Q: The target is an ATP-binding protein of a NitT/TauT family transport system from Eubacterium: MDIELKDINVAYDGHQVLNHFSAIFPQGTVTGICGPSGVGKTTVLRLLAHLITPDSGEISGLPGENRIAYVFQENRLLPWYDIRQNIAFVLESSEEHSRIEGILKMVGLSEVGDKRPDTLSGGMKKRVALARAFCKSADLLLLDEPFTGLDQALKRQIMADFLKLWQKDRRTTVLVSHDAAELECLCTNRIDLSVIGSDKVDSIKESET

The starting design is a 77-residue minibinder: MSEDFFLLGKVKRPDGRTLYAFVDARNVVLAYRSGDRLIVEAEHRGEVVEAALPLPEDADEEEVKRAAKEFVESLRR

Predicted structure:
Amino acid sequence: MDIELKDINVAYDGHQVLNHFSAIFPQGTVTGICGPSGVGKTTVLRLLAHLITPDSGEISGLPGENRIAYVFQENRLLPWYDIRQNIAFVLESSEEHSRIEGILKMVGLSEVGDKRPDTLSGGMKKRVALARAFCKSADLLLLDEPFTGLDQALKRQIMADFLKLWQKDRRTTVLVSHDAAELECLCTNRIDLSVIGSDKVDSIKESET
Amino acid sequence: MSEDFFLLGKVKRPDGRTLYAFVDARNVVLAYRSGDRLIVEAEHRGEVVEAALPLPEDADEEEVKRAAKEFVESLRR
């Protein structure tokens, strides 16, 4: 089922972030959201993740929170647990644990299951976060600036890992990125927030997070 | 700007207990029931902090999430 945002309005403290915003996220595609910092990209992800509700407008086709996998800009690995255990948190049963090593192998990490997050490089942590998200039984994948901060060679490798994983299950995916090359490489379509609904609105202030 | 609090996932142990992992902008949070208490462990600014919170024995997942979120928000005060 396609996800549709219809006439969505969101304001924070009187500042309009999304103004009569409409978009469709086609099933089984990778839709890129782009635009400058502070233009509303994170707000769209928040709506899709059930973290906020719009002030007005409608959302249809959105899976429940438990059917959503989310890859954060920061990797958000559980420091108390090894990598295998980190992935196990997104699985529905212990019988699915046999899938963990296969998924890690797909991202080039066959021997890290017993390691702790603090022993991994940043690139290795990102690959674990991707593997974890794809292990989850989910209808929607959300990626928030997933490749930011990586050098170009590492970025290309991790983007290839993403495509390998995605092509296997064709999960509906929304990717937020400021990098046109990432969008061109990964997305089947894109939504540029800098040109939608903002031509005559006051500038949107960036969050200090 | 308010902090988001997302259920990353959960693990059901063989003894029937459930461990929950939550994420917000600053924290990774582990929560699990121990009797009539909810144990909450948060990684906050490089340190692990822990609390044991009252929780009814029949509390559901939303009650667990609410209690864990309130604890984590108290760390910011």

Where do they meet?

A: The binder's strands cover a largely hydrophobic target patch of Phe72, Leu78, Trp80, Tyr81 and Phe89, along with Arg76. Its N-terminal stretch reaches target Arg46 and Leu51. All structures and outcomes here are computed, and none has been measured experimentally.

Q: What does M1T/K65Y do?

A: It is predicted to be neutral, so the starting design remains the incumbent, the best so far. Binder Met1 gives up its packing against target Tyr12 and Arg46, and the binder's helical Lys65 its salt bridge to target Glu65. Neither replacement finds a lasting partner, suggesting those contacts are dispensable.

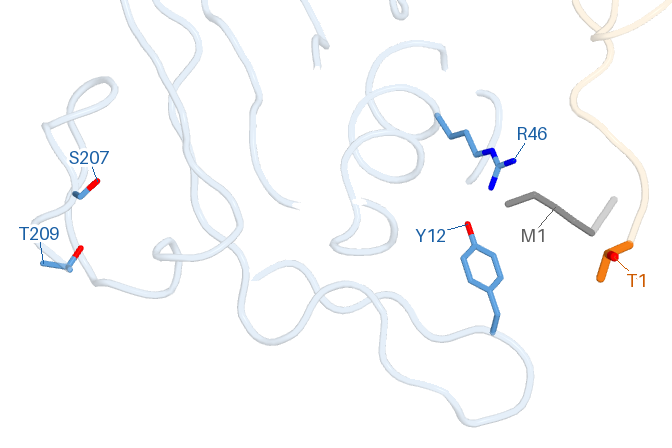
M1T near target Tyr12 and Arg46, with the old side chain gray, the new one orange and target residues blue. Each close-up shows one of several predicted models, with close polar atoms joined by dashes; a bond that most other predictions lack is treated as absent in the text.

Q: And F6L, in the first strand?

A: Predicted affinity rises, and this mutant becomes the incumbent. Binder Phe6 lies against target Leu51, Glu65, Tyr70 and Phe72; leucine keeps all but Glu65. A smaller hydrophobic side chain may fit this surface more comfortably than a rigid ring.

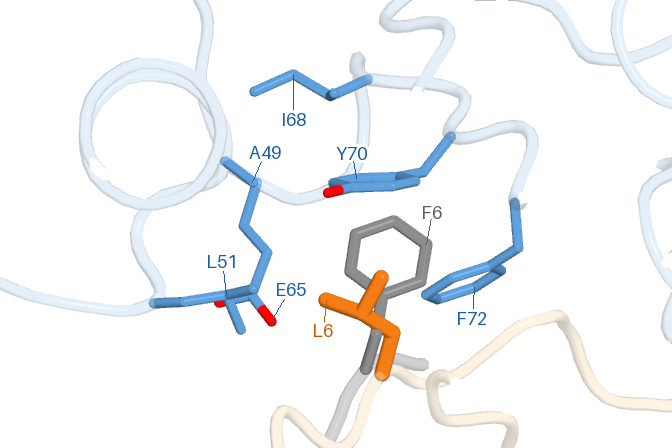
F6L among target Leu51, Glu65, Tyr70 and Phe72.

Q: How does V11L/A42D fare?

A: It is a far poorer predicted binder and is dropped. Binder residue 11 still meets target Phe89, but fourth-strand residue 42 loses its faint contact with target Trp80. Binder Glu41 also loses its hydrogen bond to Trp80, and Glu43 its contact with target Pro79. Another acid between those glutamates may unsettle the strand, though neither mutation is isolated.

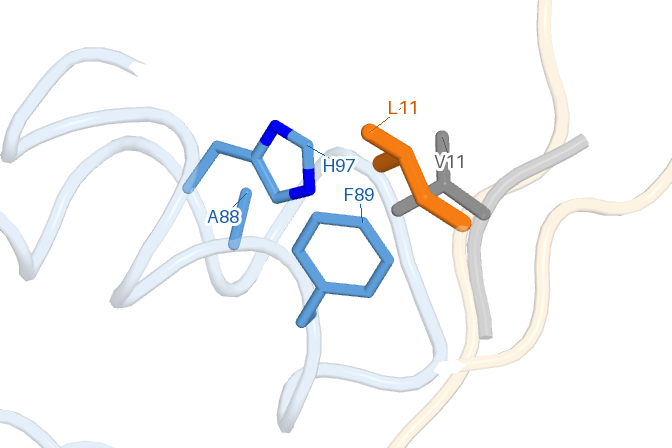
V11L beside target Ala88, Phe89 and His97.

Q: What about N27I/V48M?

A: Predicted affinity holds about level, and the incumbent stays. In the binder's third strand, residue 27 only grazes target Arg76 either way; in its fifth, methionine rests on target Trp80 as valine does. Binder contacts with target Val90 and Pro79 lapse without evident net cost.

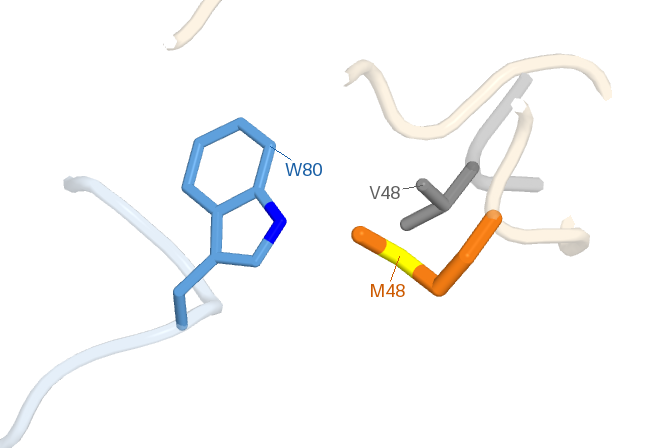
V48M next to target Trp80.

Q: What happens with R26E/A42V?

A: The pair is expected to help, and both mutations carry forward. Binder loop residue 26 still just brushes target Arg76, as residue 42 does target Trp80. Binder Glu43 gains packing on Trp80, and binder Glu62 no longer sits near the like-charged target Glu65. Removing a positive charge near Arg76 could ease repulsion, and valine suits strands, but their shares cannot be separated.

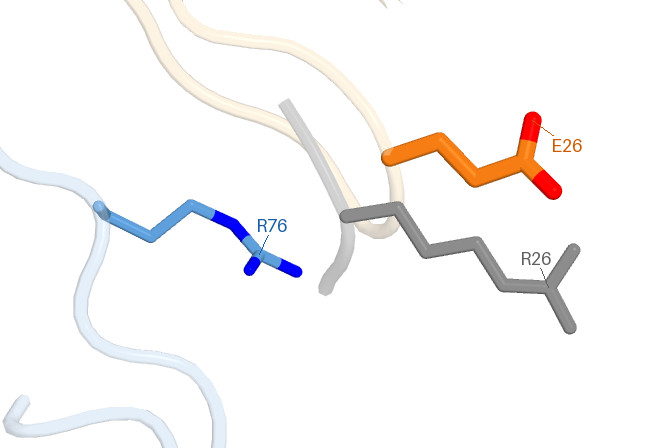
R26E near target Arg76.

Q: And L7R/N27Q?

A: Predicted affinity falls sharply, so neither is kept. Binder residue 7, previously without a stable contact, now skims target Asn66, while residue 27 stays marginal to target Arg76. Binder Val28 and Glu43 both come off target Trp80, which may matter, but the mutated residues' own contacts explain little.

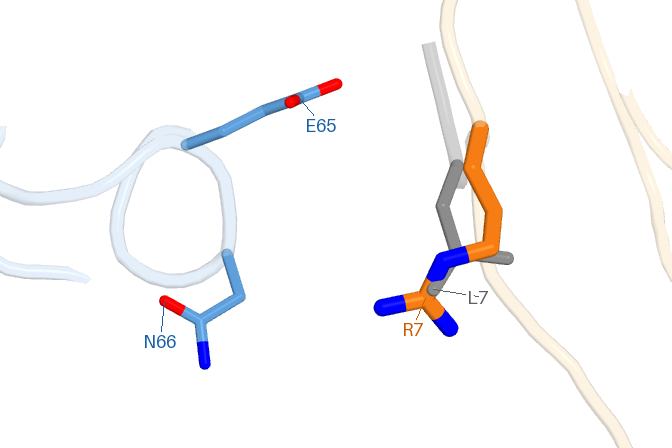
L7R near target Glu65 and Asn66.

Q: What comes of G9M/L30Y?

A: It is predicted to be strongly deleterious and is discarded; the binder cannot be placed reliably. In the incumbent, Gly9 lightly touches target Phe89, and third-strand Leu30 nestles against target Trp80, Tyr81 and Phe89. Both mutations add bulk, so crowding is a plausible cause.

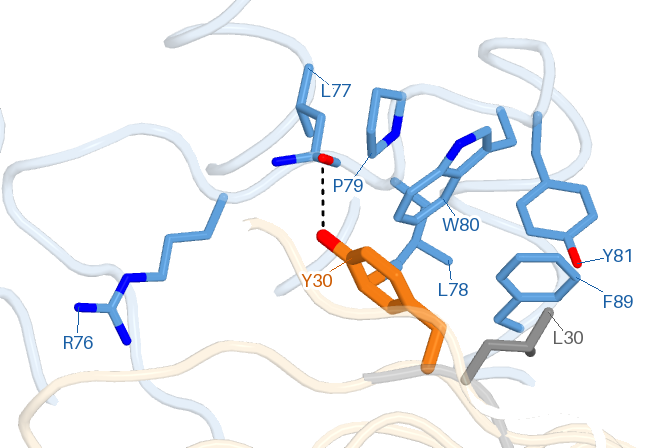
L30Y with target Leu78, Trp80, Tyr81 and Phe89.

Q: How about D24N/A25S, where the second strand runs into a loop?

A: This is a better predicted binder and the new incumbent. Both positions keep their backbone hydrogen bonds to target Arg76. Farther away, binder Glu3 gains packing and Asp4 a backbone hydrogen bond with target Leu51, while the backbone of binder Leu7 bonds to target Lys136. Binder Asp4, Leu6 and Glu43 lose their links to target Arg46, Phe72 and Trp80, respectively. The benefit may come from the binder settling differently.

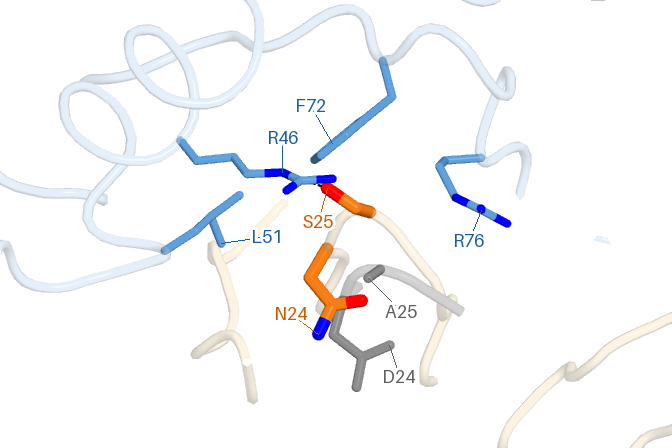
D24N and A25S with target Arg46, Leu51, Phe72 and Arg76.

Q: What does E3I/L30F do?

A: It is expected to hurt badly, and the incumbent stands. Isoleucine at binder position 3 still touches target Arg46 but forfeits the salt bridge, along with packing on target Leu51. Binder Phe30 keeps leucine's aromatic partners, yet Val28 loses target Trp80, perhaps displaced by the larger ring.

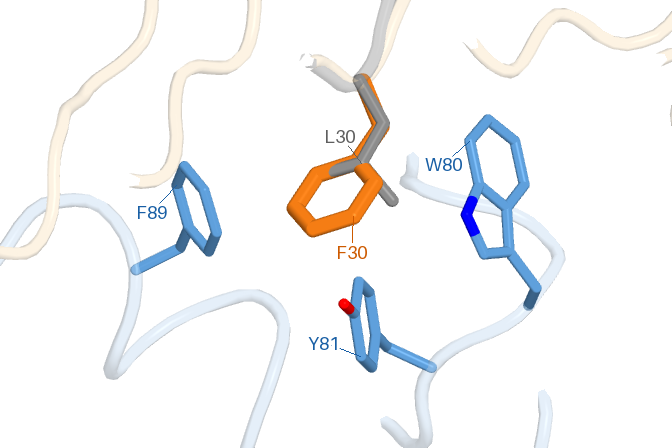
L30F against target Trp80, Tyr81 and Phe89.

Q: And E3F/V48I?

A: Predicted affinity is about unchanged, so neither is adopted. Binder Phe3 trades the salt bridge and target Leu51 for packing on target Arg46 and Ile52, while binder Ile48 firms up a by now faint contact with target Trp80. The salt bridge thus looks replaceable, which casts suspicion on L30F in the previous mutant.

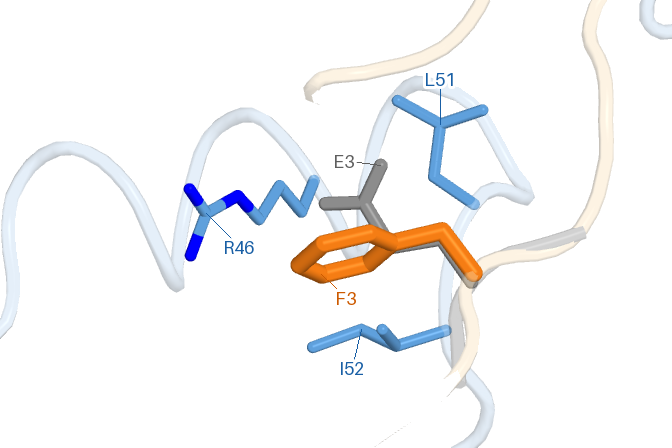
E3F beside target Arg46, Leu51 and Ile52.

Q: How does L6D/A21Q turn out?

A: Predicted affinity falls steeply, with no trustworthy bound arrangement, and the mutant is set aside. The incumbent's Leu6 contacts target Glu65, Ile68 and Tyr70, and its second-strand Ala21 sits on target Leu78 and Phe89. An acid near Glu65 could be repelled, and glutamine may be too large and polar for alanine's place.

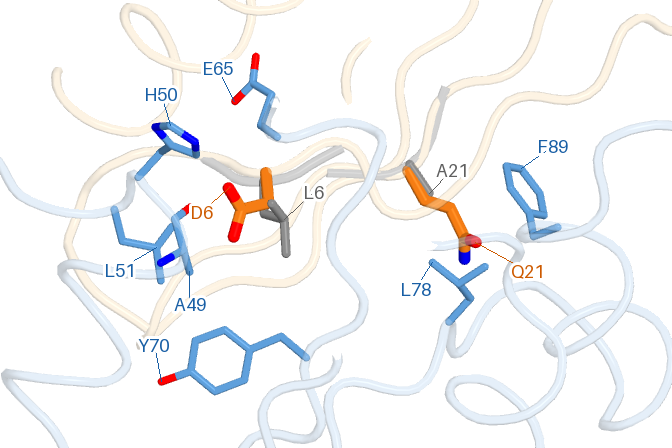
L6D/A21Q laid onto the earlier design's pose, with target Glu65, Tyr70, Leu78 and Phe89.

Q: What about F5L/E41K?

A: It is predicted to be beneficial and takes over as incumbent. Binder loop residue 5 remains at the fringe of target Leu51 and Glu65. Binder Lys41 loses glutamate's hydrogen bond to target Trp80 but still lies against it, and binder Glu43 regains that ring. Lysine can pair well with an aromatic face, though either mutation could be responsible.

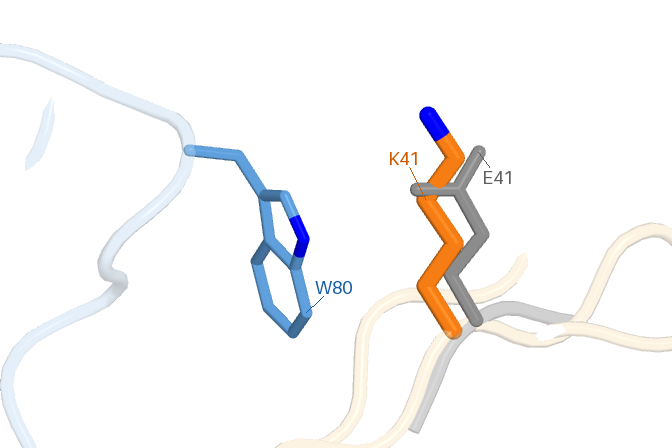
E41K beside target Trp80.

Q: And E43L, on the fourth strand?

A: The mutation is predicted to be neutral and is not retained. Binder Glu43 touches target Pro79 and Trp80, whereas leucine reaches only Pro79, and binder Val28 also slips off Trp80. Those Trp80 contacts alone therefore seem unlikely to explain the earlier large drops.

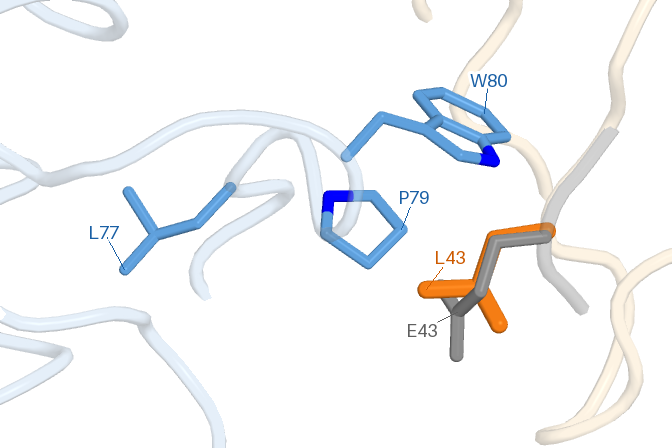
E43L with target Leu77, Pro79 and Trp80.

Q: What happens with L6Y/V28E?

A: Predicted affinity falls, leaving the incumbent in place. Binder Tyr6 keeps target Tyr70, swaps Glu65 for Phe72, and hydrogen-bonds to Lys136 and the Ile68 backbone. In the binder's third strand, Glu28 forms a salt bridge with target Arg76 but exchanges Leu78 for Pro79. The backbone bond to Arg76 passes from binder Asn24 to Glu26. The new polar bonds may not repay the cost of shedding water.

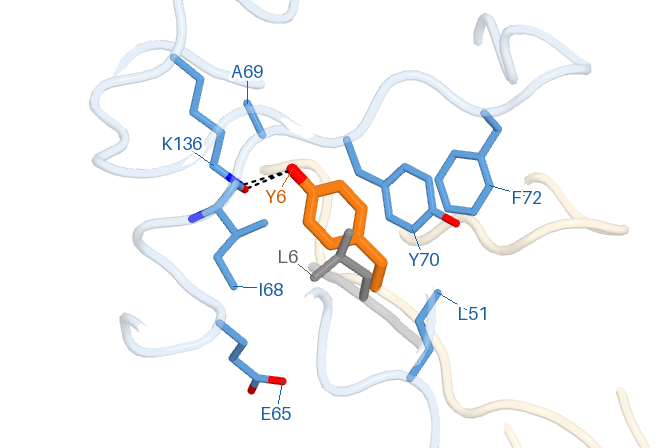
L6Y among target Ile68, Tyr70, Phe72 and Lys136.

Q: How about L8Y/V28L?

A: This mutant is a poorer predicted binder and is not kept. First-strand binder Tyr8 adds a hydrogen bond to target Arg132 but loses leucine's contact with target Leu78. Binder Leu28 retains target Arg76 and Leu78 while leaving Trp80 for Leu77. Either larger side chain may disturb the fit around Leu78.

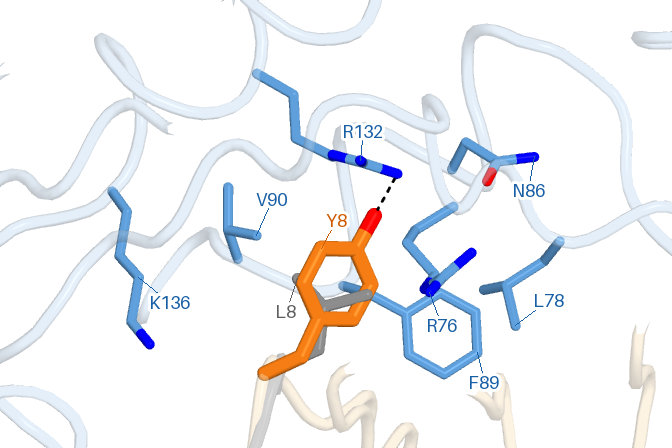
L8Y near target Leu78, Val90, Arg132 and Lys136.

Q: Which design comes out best overall?

A: The one carrying F5L/F6L/D24N/A25S/R26E/E41K/A42V, a far better predicted binder than the start, with a confidently modelled interface: MSEDLLLLGKVKRPDGRTLYAFVNSENVVLAYRSGDRLIVKVEHRGEVVEAALPLPEDADEEEVKRAAKEFVESLRR

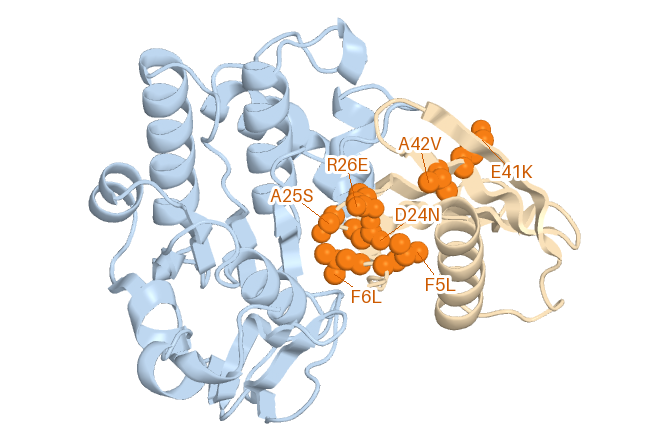
The final complex, with the target pale blue, the binder pale orange and side chains that differ from the start as orange spheres.

Q: What does this target want from a binder?

A: The predictions favor compact hydrophobic side chains across the sheet: binder Leu6 on target Tyr70, and binder Leu8, Ala21, Val23, Val28 and Leu30 over target Phe72, Leu78, Trp80 and Phe89. Leucine over phenylalanine at position 6 is the only gain traced to a single mutation.

Backbone hydrogen bonds surround that core, from binder Asp4 to target Leu51, binder Leu7 and Leu8 to target Lys136, binder Lys10 to target Phe89, and binder Asn24 and Ser25 to target Arg76. The favored binder also places Glu26 near target Arg76, and its Lys41 and Val42 near target Trp80, while its positions 1, 3, 43, 48 and 65 tolerate some change.

Though the evidence comes from paired mutations, the predictions argue against aromatic rings at binder positions 8 and 30, bulk at 9 and 21, and acids at 6, 28 and 42. Extra polar bonds do not appear to make up for disturbing the hydrophobic fit.